# Shaping a nanobody against a DUF960 protein

How does a binder grip a surface that is part greasy and part acidic? On this DUF960 domain-containing protein from Lactobacillaceae, strands bearing leucine and aromatic side chains lie beside an aspartate-rich C-terminal stretch. Covering nonpolar groups is generally favorable, but polar groups stripped of water need new partners.

Target sequence: MFQATDKRFATIAVASQLPDALIDALWLIIDHDLQGVFPLKNLLQFSIAANDQNNVQISFDSETTGDQIAIDTQAAYHTSYPETVLAYDDGHSQTILLPSDVDQD

Starting nanobody: EVQLVESGGGLVQPGGSLRLSCVGSGRGVGMGIRGWYRQAPGQEPEFLARINILGKTKYADSVKGRFTISRDLAKSTVYLQMDYLKPEDTAVYYCNARLILNGLNAWGQGTQVTVSS

Structure prediction before any mutation:
């Protein structure tokens, strides 16, 4: 799953809450740091937090291996950023989305 | 085009079990909220269960403890395990997908479940 493709999208919720640089960073992490390192399933979960320099740190927990990675970015952290960001691959296209995009009680 | 196809219905004795399957195809169905409804002749449709892509579930009180919804993201398939079936569970069972990208609902054609001795 998550082979590089030109059919990559972000939901309106993602685009309104994250700058393009962080959206691009999520795809780079998938392609460079995760692909071929972890067995990637259809749904990936990332955590967004501040590091010691108050820049964005993006974390990935592999549920299949139990391993974790954390990638520091040069983007300044802002408390308005979502804490959790998801990526979903349906076998035809790949989408970055928020939990609020899929939670409709 | 989104399509949902139910299977697994049939005739079963009271106290028995059935597992319904709903295979989804088309753009956005995998991200959708998936659910099960049923309708007996002359009655209003009844919500039974739903599950989102994160695995969060909701059940109607009438089936809580007897029915279990689950999904396989890789197969775009949702299941309804029905245990301790009663004659009043006799109905046509429909699966549903609420598509998050456009807010529309897709429905299957239904599968008959009959509980009788």

Every structure and every effect on binding described here comes from computation, not experiment. Numbering runs sequentially along each chain rather than following an antibody scheme. All swaps are in the binder, whose three variable loops are CDR1, CDR2 and CDR3. The starting design has no reliably predicted binding pose.

## CDR1, CDR3 and the target's strands

Met31Ile and Ile33Leu, both in CDR1, are expected to raise affinity greatly. A credible pose appears, with Ile31 against target Leu43, Tyr88 and Leu97, while Leu33 makes no lasting contact. A compact, branched side chain plausibly suits this nonpolar patch, although the step does not separate the swaps. Both are carried forward as the running best.

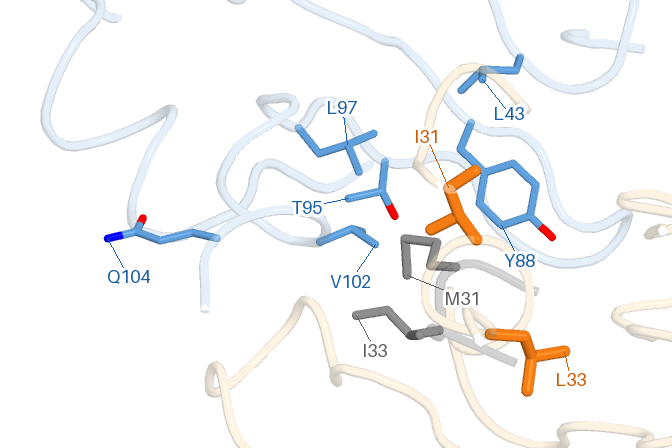
Met31Ile and Ile33Leu near target Leu43, Tyr88 and Leu97, with old side chains gray, new ones orange and target residues blue. Throughout, dashed lines are the polar contacts of just the one model drawn; the text goes by what most predictions agree on, which may be fewer bonds.

Following Ile31Trp in CDR1 with Arg98Phe and Leu101Trp in CDR3, the target is predicted to be bound far worse than by the running best. No reliable pose remains. Previously, Ile31 filled its patch, Leu101 grazed target Ile12, and Arg98 lay against target Val102 and Gln104, hydrogen bonding to the latter's backbone. Added bulk or the missing hydrogen bond could be responsible, and the set is dropped.

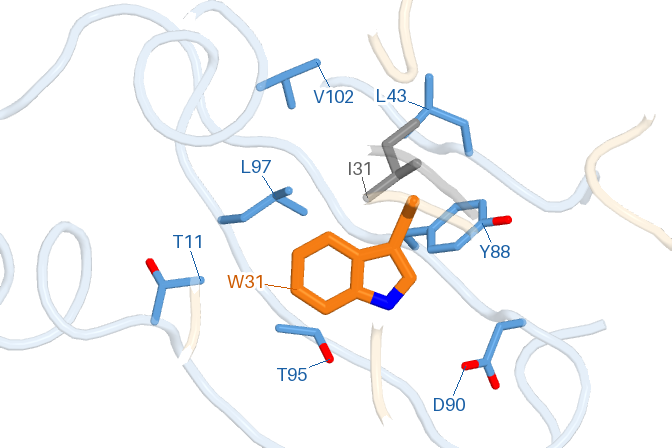
Ile31Trp beside target Leu43, Tyr88 and Leu97.

Ile100Phe in CDR3 leaves the nanobody a much weaker predicted binder. Ile100 nestles among target Thr11, Thr95, Leu97 and Asp101. The ring keeps Thr95 and Asp101 but trades the other two for Tyr88, and binder Arg27 and Ile53 change partners too. This suggests a poor fit that displaces neighboring loops, so isoleucine stays.

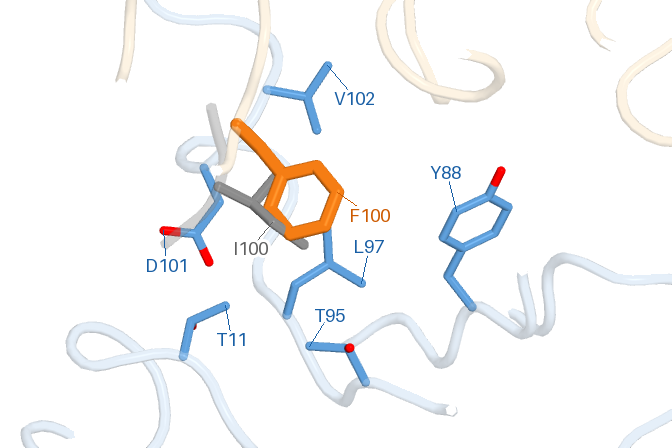
Ile100Phe among target Thr11, Tyr88, Thr95 and Leu97.

The Gly32Tyr variant, altered in CDR1, is modelled to engage the target far less strongly than the running best. Gly32 only brushes target Val102, and with tyrosine no dependable pose is found. There may be no room for a ring, or the loop may need glycine's backbone freedom. Glycine is kept.

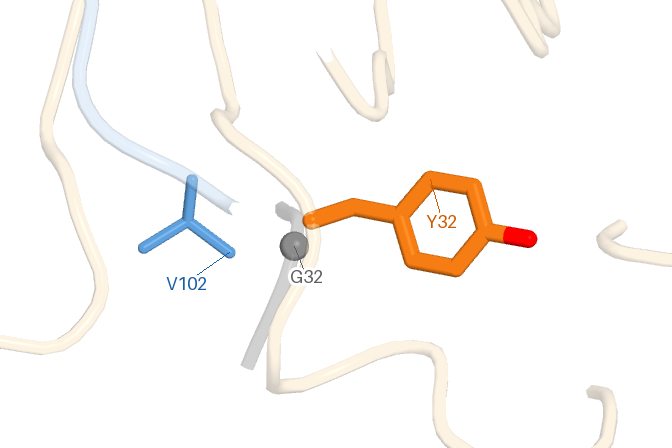
Gly32Tyr next to target Val102.

Next come Ile100Leu, Leu104Ala and Asn105Glu in CDR3, and predicted affinity worsens sharply. Binder positions 104 and 105 have no steady contact before or after. Leu100 gains target Val102 but loses Thr11 and Thr95, while binder Arg27 leaves target Phe9 and Ser93. Moving the side chain's branch point may spoil the fit, though the other swaps could contribute. None is retained.

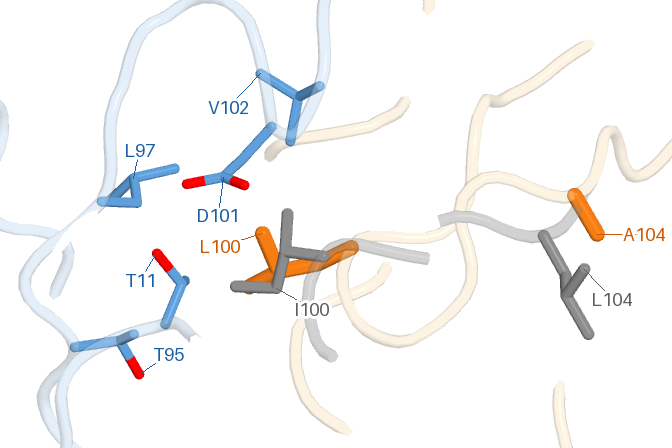
Ile100Leu and Leu104Ala, shown with target Thr11, Thr95, Leu97 and Val102.

Leu101Phe in CDR3 is expected to raise affinity. Where leucine hardly reached target Ile12, phenylalanine rests on target Phe9 and Thr95. Its broad, flat ring probably covers nonpolar strand surface that leucine left exposed. The swap joins the running best.

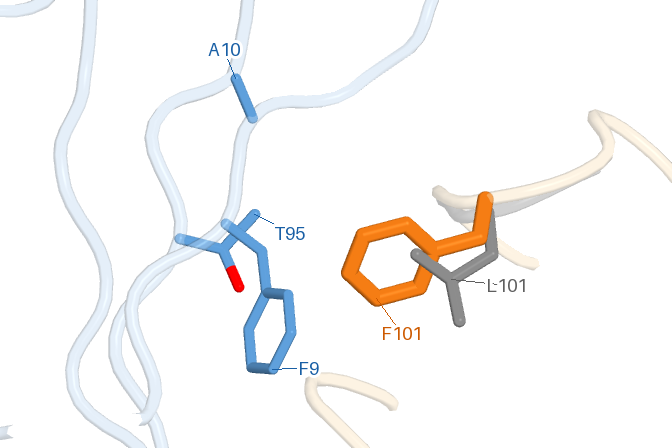
Leu101Phe beside target Phe9, Ala10 and Thr95.

## The CDR1 and CDR3 contacts from strands to tail

Following Arg98Asn and Phe101Asn, predicted binding is far worse than with the running best. The model no longer settles on a pose. Asparagine is probably too short to replace Arg98 at target Gln104, and too small and polar to replace the ring on target Phe9. Their shares of the loss are unknown, and both are discarded.

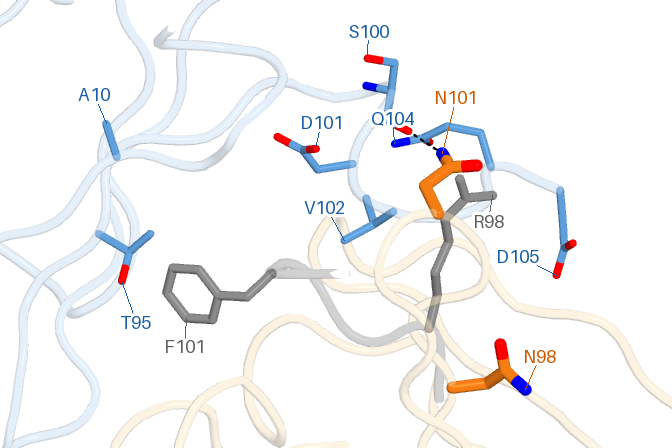
Arg98Asn and Phe101Asn with target Thr95, Val102 and Gln104.

Ile31Trp alone leaves the nanobody a far weaker predicted binder. Isoleucine's packing on target Leu43, Tyr88 and Leu97 gives way to no trustworthy pose. Both side chains are hydrophobic, so the likely trouble is tryptophan's size and shape. Ile31 remains.

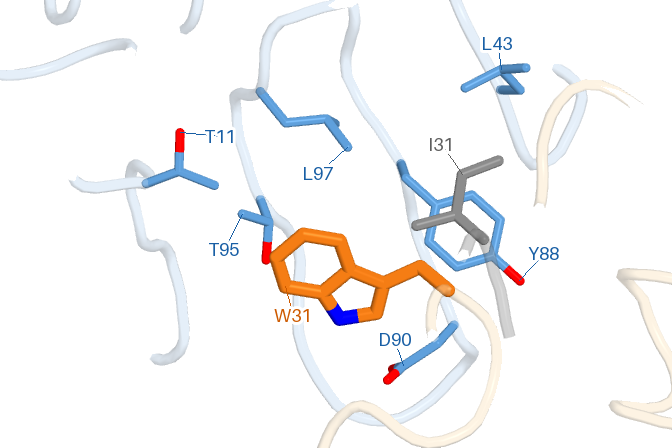
Ile31Trp among target Leu43, Tyr88 and Leu97.

The Arg98Leu variant is computed to engage the target much less strongly than the running best. Leucine still touches target Val102 and Gln104 but cannot hydrogen bond to the Gln104 backbone. Binder Arg34 also loses its bond to the target Val102 backbone. Packing alone seems insufficient to hold this tail, and arginine stays.

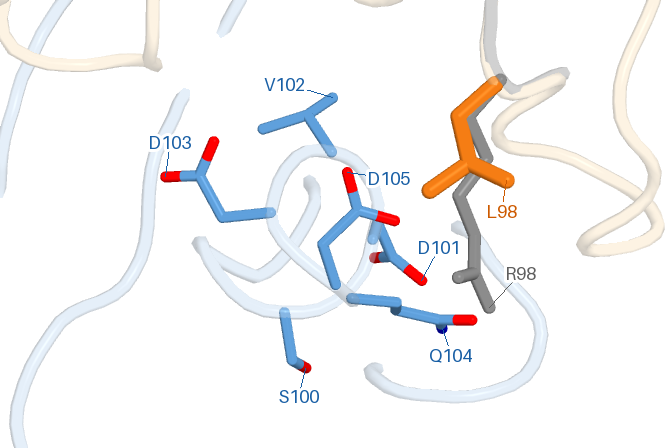
Arg98Leu against target Val102 and Gln104.

With Gly30Tyr and Arg34Tyr in CDR1, predicted affinity falls steeply. No convincing pose survives. Gly30 had skimmed target Tyr88, while Arg34 had bonded to the target Val102 backbone and formed a salt bridge with target Asp105. Crowding at position 30 or lost charge at 34 could explain it, and neither swap is kept.

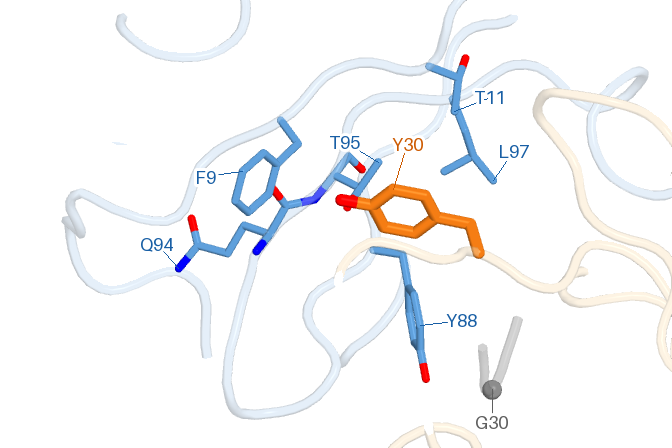
Gly30Tyr laid onto the earlier design's pose, near target Tyr88, Thr95 and Leu97.

Arg34Tyr with Phe101Lys is expected to lower affinity greatly. Again the pose is unresolved. Tyrosine cannot supply Arg34's salt bridge to target Asp105, and lysine puts a charge where a ring covered target Phe9 and Thr95. Either might suffice, and the running best is unchanged.

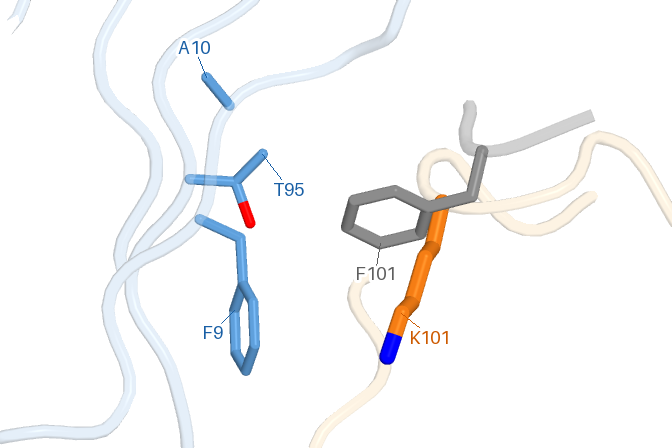
Phe101Lys near target Phe9, Ala10 and Thr95.

Following Arg27Gly in CDR1, the target is predicted to be bound worse than by the running best. Arg27 lies along target Phe9 and Ser93, whereas glycine only grazes target Asp90 and Ser93. Arginine's long side chain appears to provide useful packing, so it is retained.

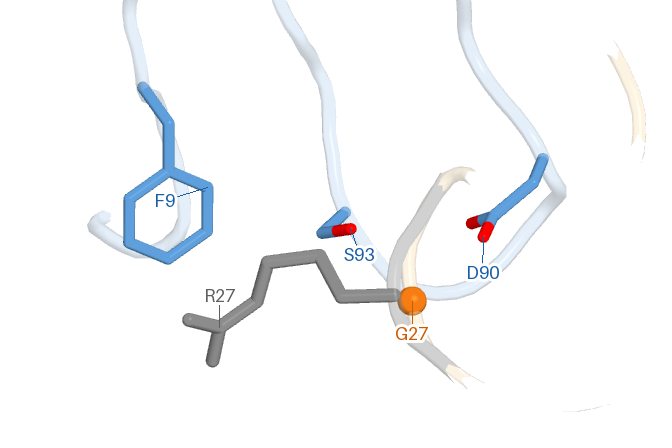
Arg27Gly beside target Phe9, Asp90 and Ser93.

## CDR2 and its neighbors along the acidic tail

Leu33Ile in CDR1, Asn52Tyr in CDR2 and Leu104Ala in CDR3 leave the nanobody a stronger predicted binder. Tyr52 packs against target Asp103, which asparagine scarcely met, while binder positions 33 and 104 still lack steady contacts. Binder Arg50 takes over the target Asp105 salt bridge from Arg34 and bonds to the target Asp103 backbone. Arg34 adds a bond to the target Gln104 backbone.

The ring may help seat the tail against these arginines, though no swap is tested alone. All three enter the running best, returning position 33 to its starting residue.

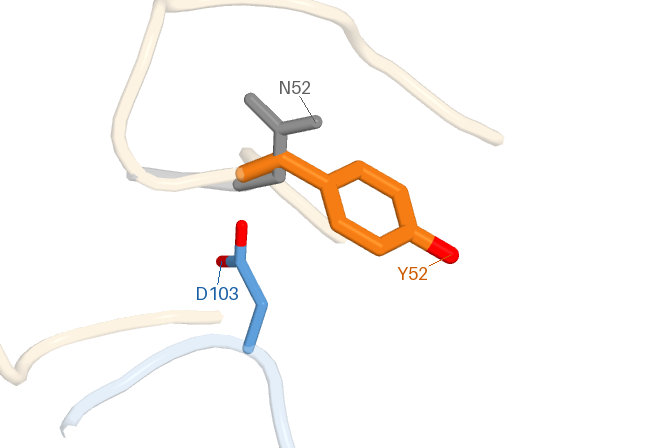
Asn52Tyr against target Asp103.

The variant with Tyr52Phe and Leu54Phe in CDR2 and Ile100Asn in CDR3 is modelled to engage the target far less strongly than the running best. Phe52 still meets target Asp103, and Phe54 adds target Pro99 to leucine's partners, Gln45 and Leu86. Asn100, however, loses all of isoleucine's steady contacts. That makes it the likeliest cause, without clearing the other two, and all are dropped.

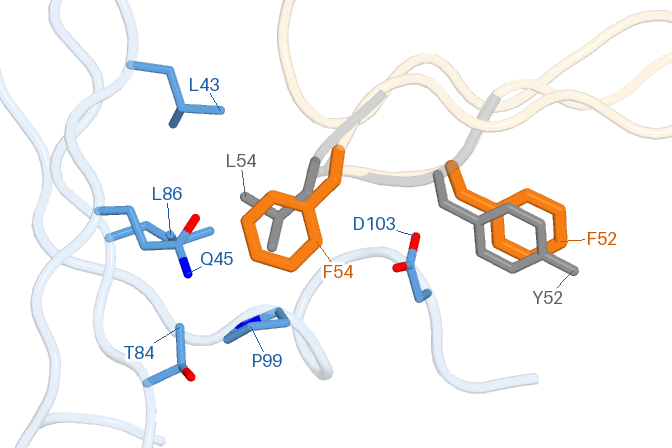
Leu54Phe and Tyr52Phe with target Gln45, Leu86, Pro99 and Asp103.

For Tyr52Lys with Leu54Val, predicted affinity worsens. Lysine touches target Asp103 as tyrosine did, but forms no salt bridge. The shorter Val54 exchanges target Gln45 and Leu86 for Pro99 and a backbone hydrogen bond to Asp103, while binder Ile53 loses packing on target Leu97, Pro99 and Asp103. The loop seems less well seated, and the pair is set aside.

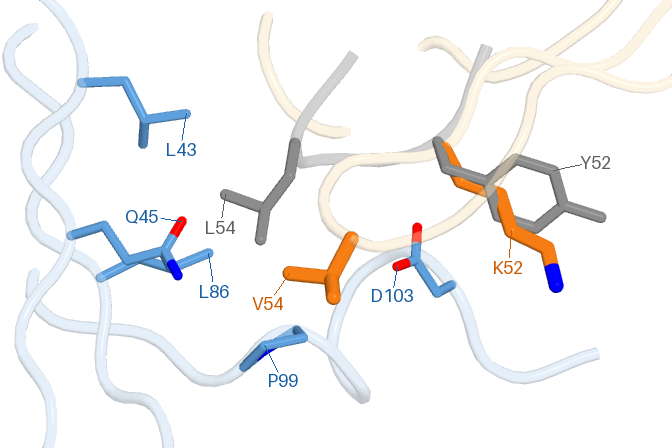
Leu54Val and Tyr52Lys near target Gln45, Leu86, Pro99 and Asp103.

Arg50Leu in CDR2 with Ile100Val in CDR3 is expected to lower affinity. Leucine gives up the bonds to target Asp103 and Asp105, and binder Arg34 loses both of its bonds to the target backbone. Valine, one carbon shorter than isoleucine, keeps target Thr11 and Asp101 but misses Thr95 and Leu97. Both losses plausibly matter, and neither swap is adopted.

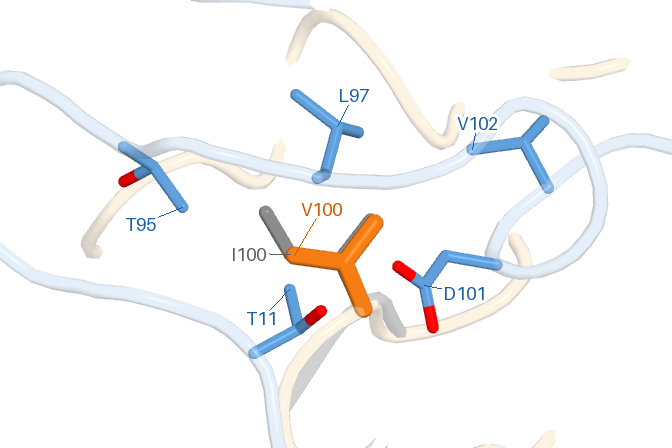
Ile100Val among target Thr11, Thr95, Leu97 and Asp101.

Following Gly28Asp and Gly30Glu in CDR1 and Ile53Ala in CDR2, predicted binding is worse than with the running best. Asp28 loses glycine's backbone hydrogen bond to target Asp90. Glu30 packs on target Tyr88 and Asp90 but brings two negative charges together. Ala53 keeps the backbone bond to target Asp103 while losing packing on Leu86, Leu97 and Asp103. Repulsion and reduced burial may both contribute, so the set is dropped.

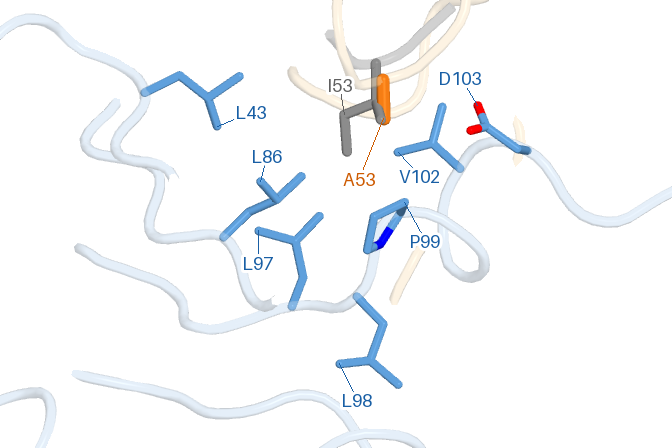
Ile53Ala near target Leu86, Leu97, Pro99 and Asp103.

## The whole interface

The best design overall differs from the start by Met31Ile, Asn52Tyr, Leu101Phe and Leu104Ala. It has a confidently modelled interface and far better predicted binding.

Final nanobody: EVQLVESGGGLVQPGGSLRLSCVGSGRGVGIGIRGWYRQAPGQEPEFLARIYILGKTKYADSVKGRFTISRDLAKSTVYLQMDYLKPEDTAVYYCNARLIFNGANAWGQGTQVTVSS

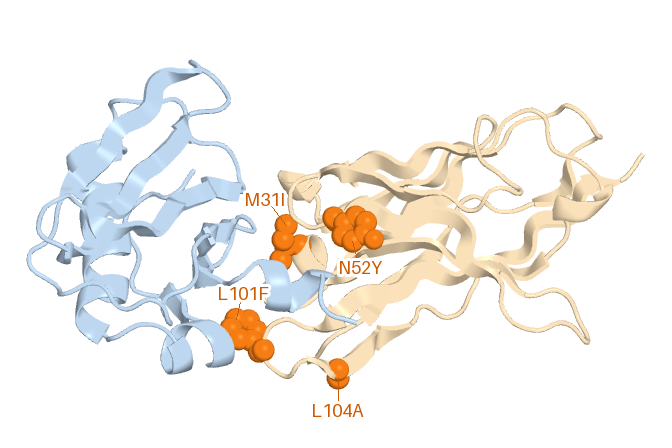
The final complex, with the target pale blue, the binder pale orange and side chains that differ from the start as orange spheres.

On the target's strands, the predictions favor closely fitted hydrophobic side chains: binder Ile31 on target Leu43, Tyr88 and Leu97, Ile100 between target Thr11 and Leu97, and Phe101 on target Phe9. Binder Arg27, Ile53, Leu54 and framework Leu73 extend this packing. Along the tail, they favor arginines at binder positions 34, 50 and 98, which hydrogen bond to the target backbone, with Arg50 also pairing with target Asp105 and Tyr52 resting on target Asp103.

The predictions argue against large rings at binder positions 31, 32 and 100, and against losing Arg27 or Arg98. Less certainly, because these swaps came in groups, they discourage polar residues at 100 and 101, smaller ones at 53 and 54, replacing Arg34 or Arg50, and placing acids near target Asp90.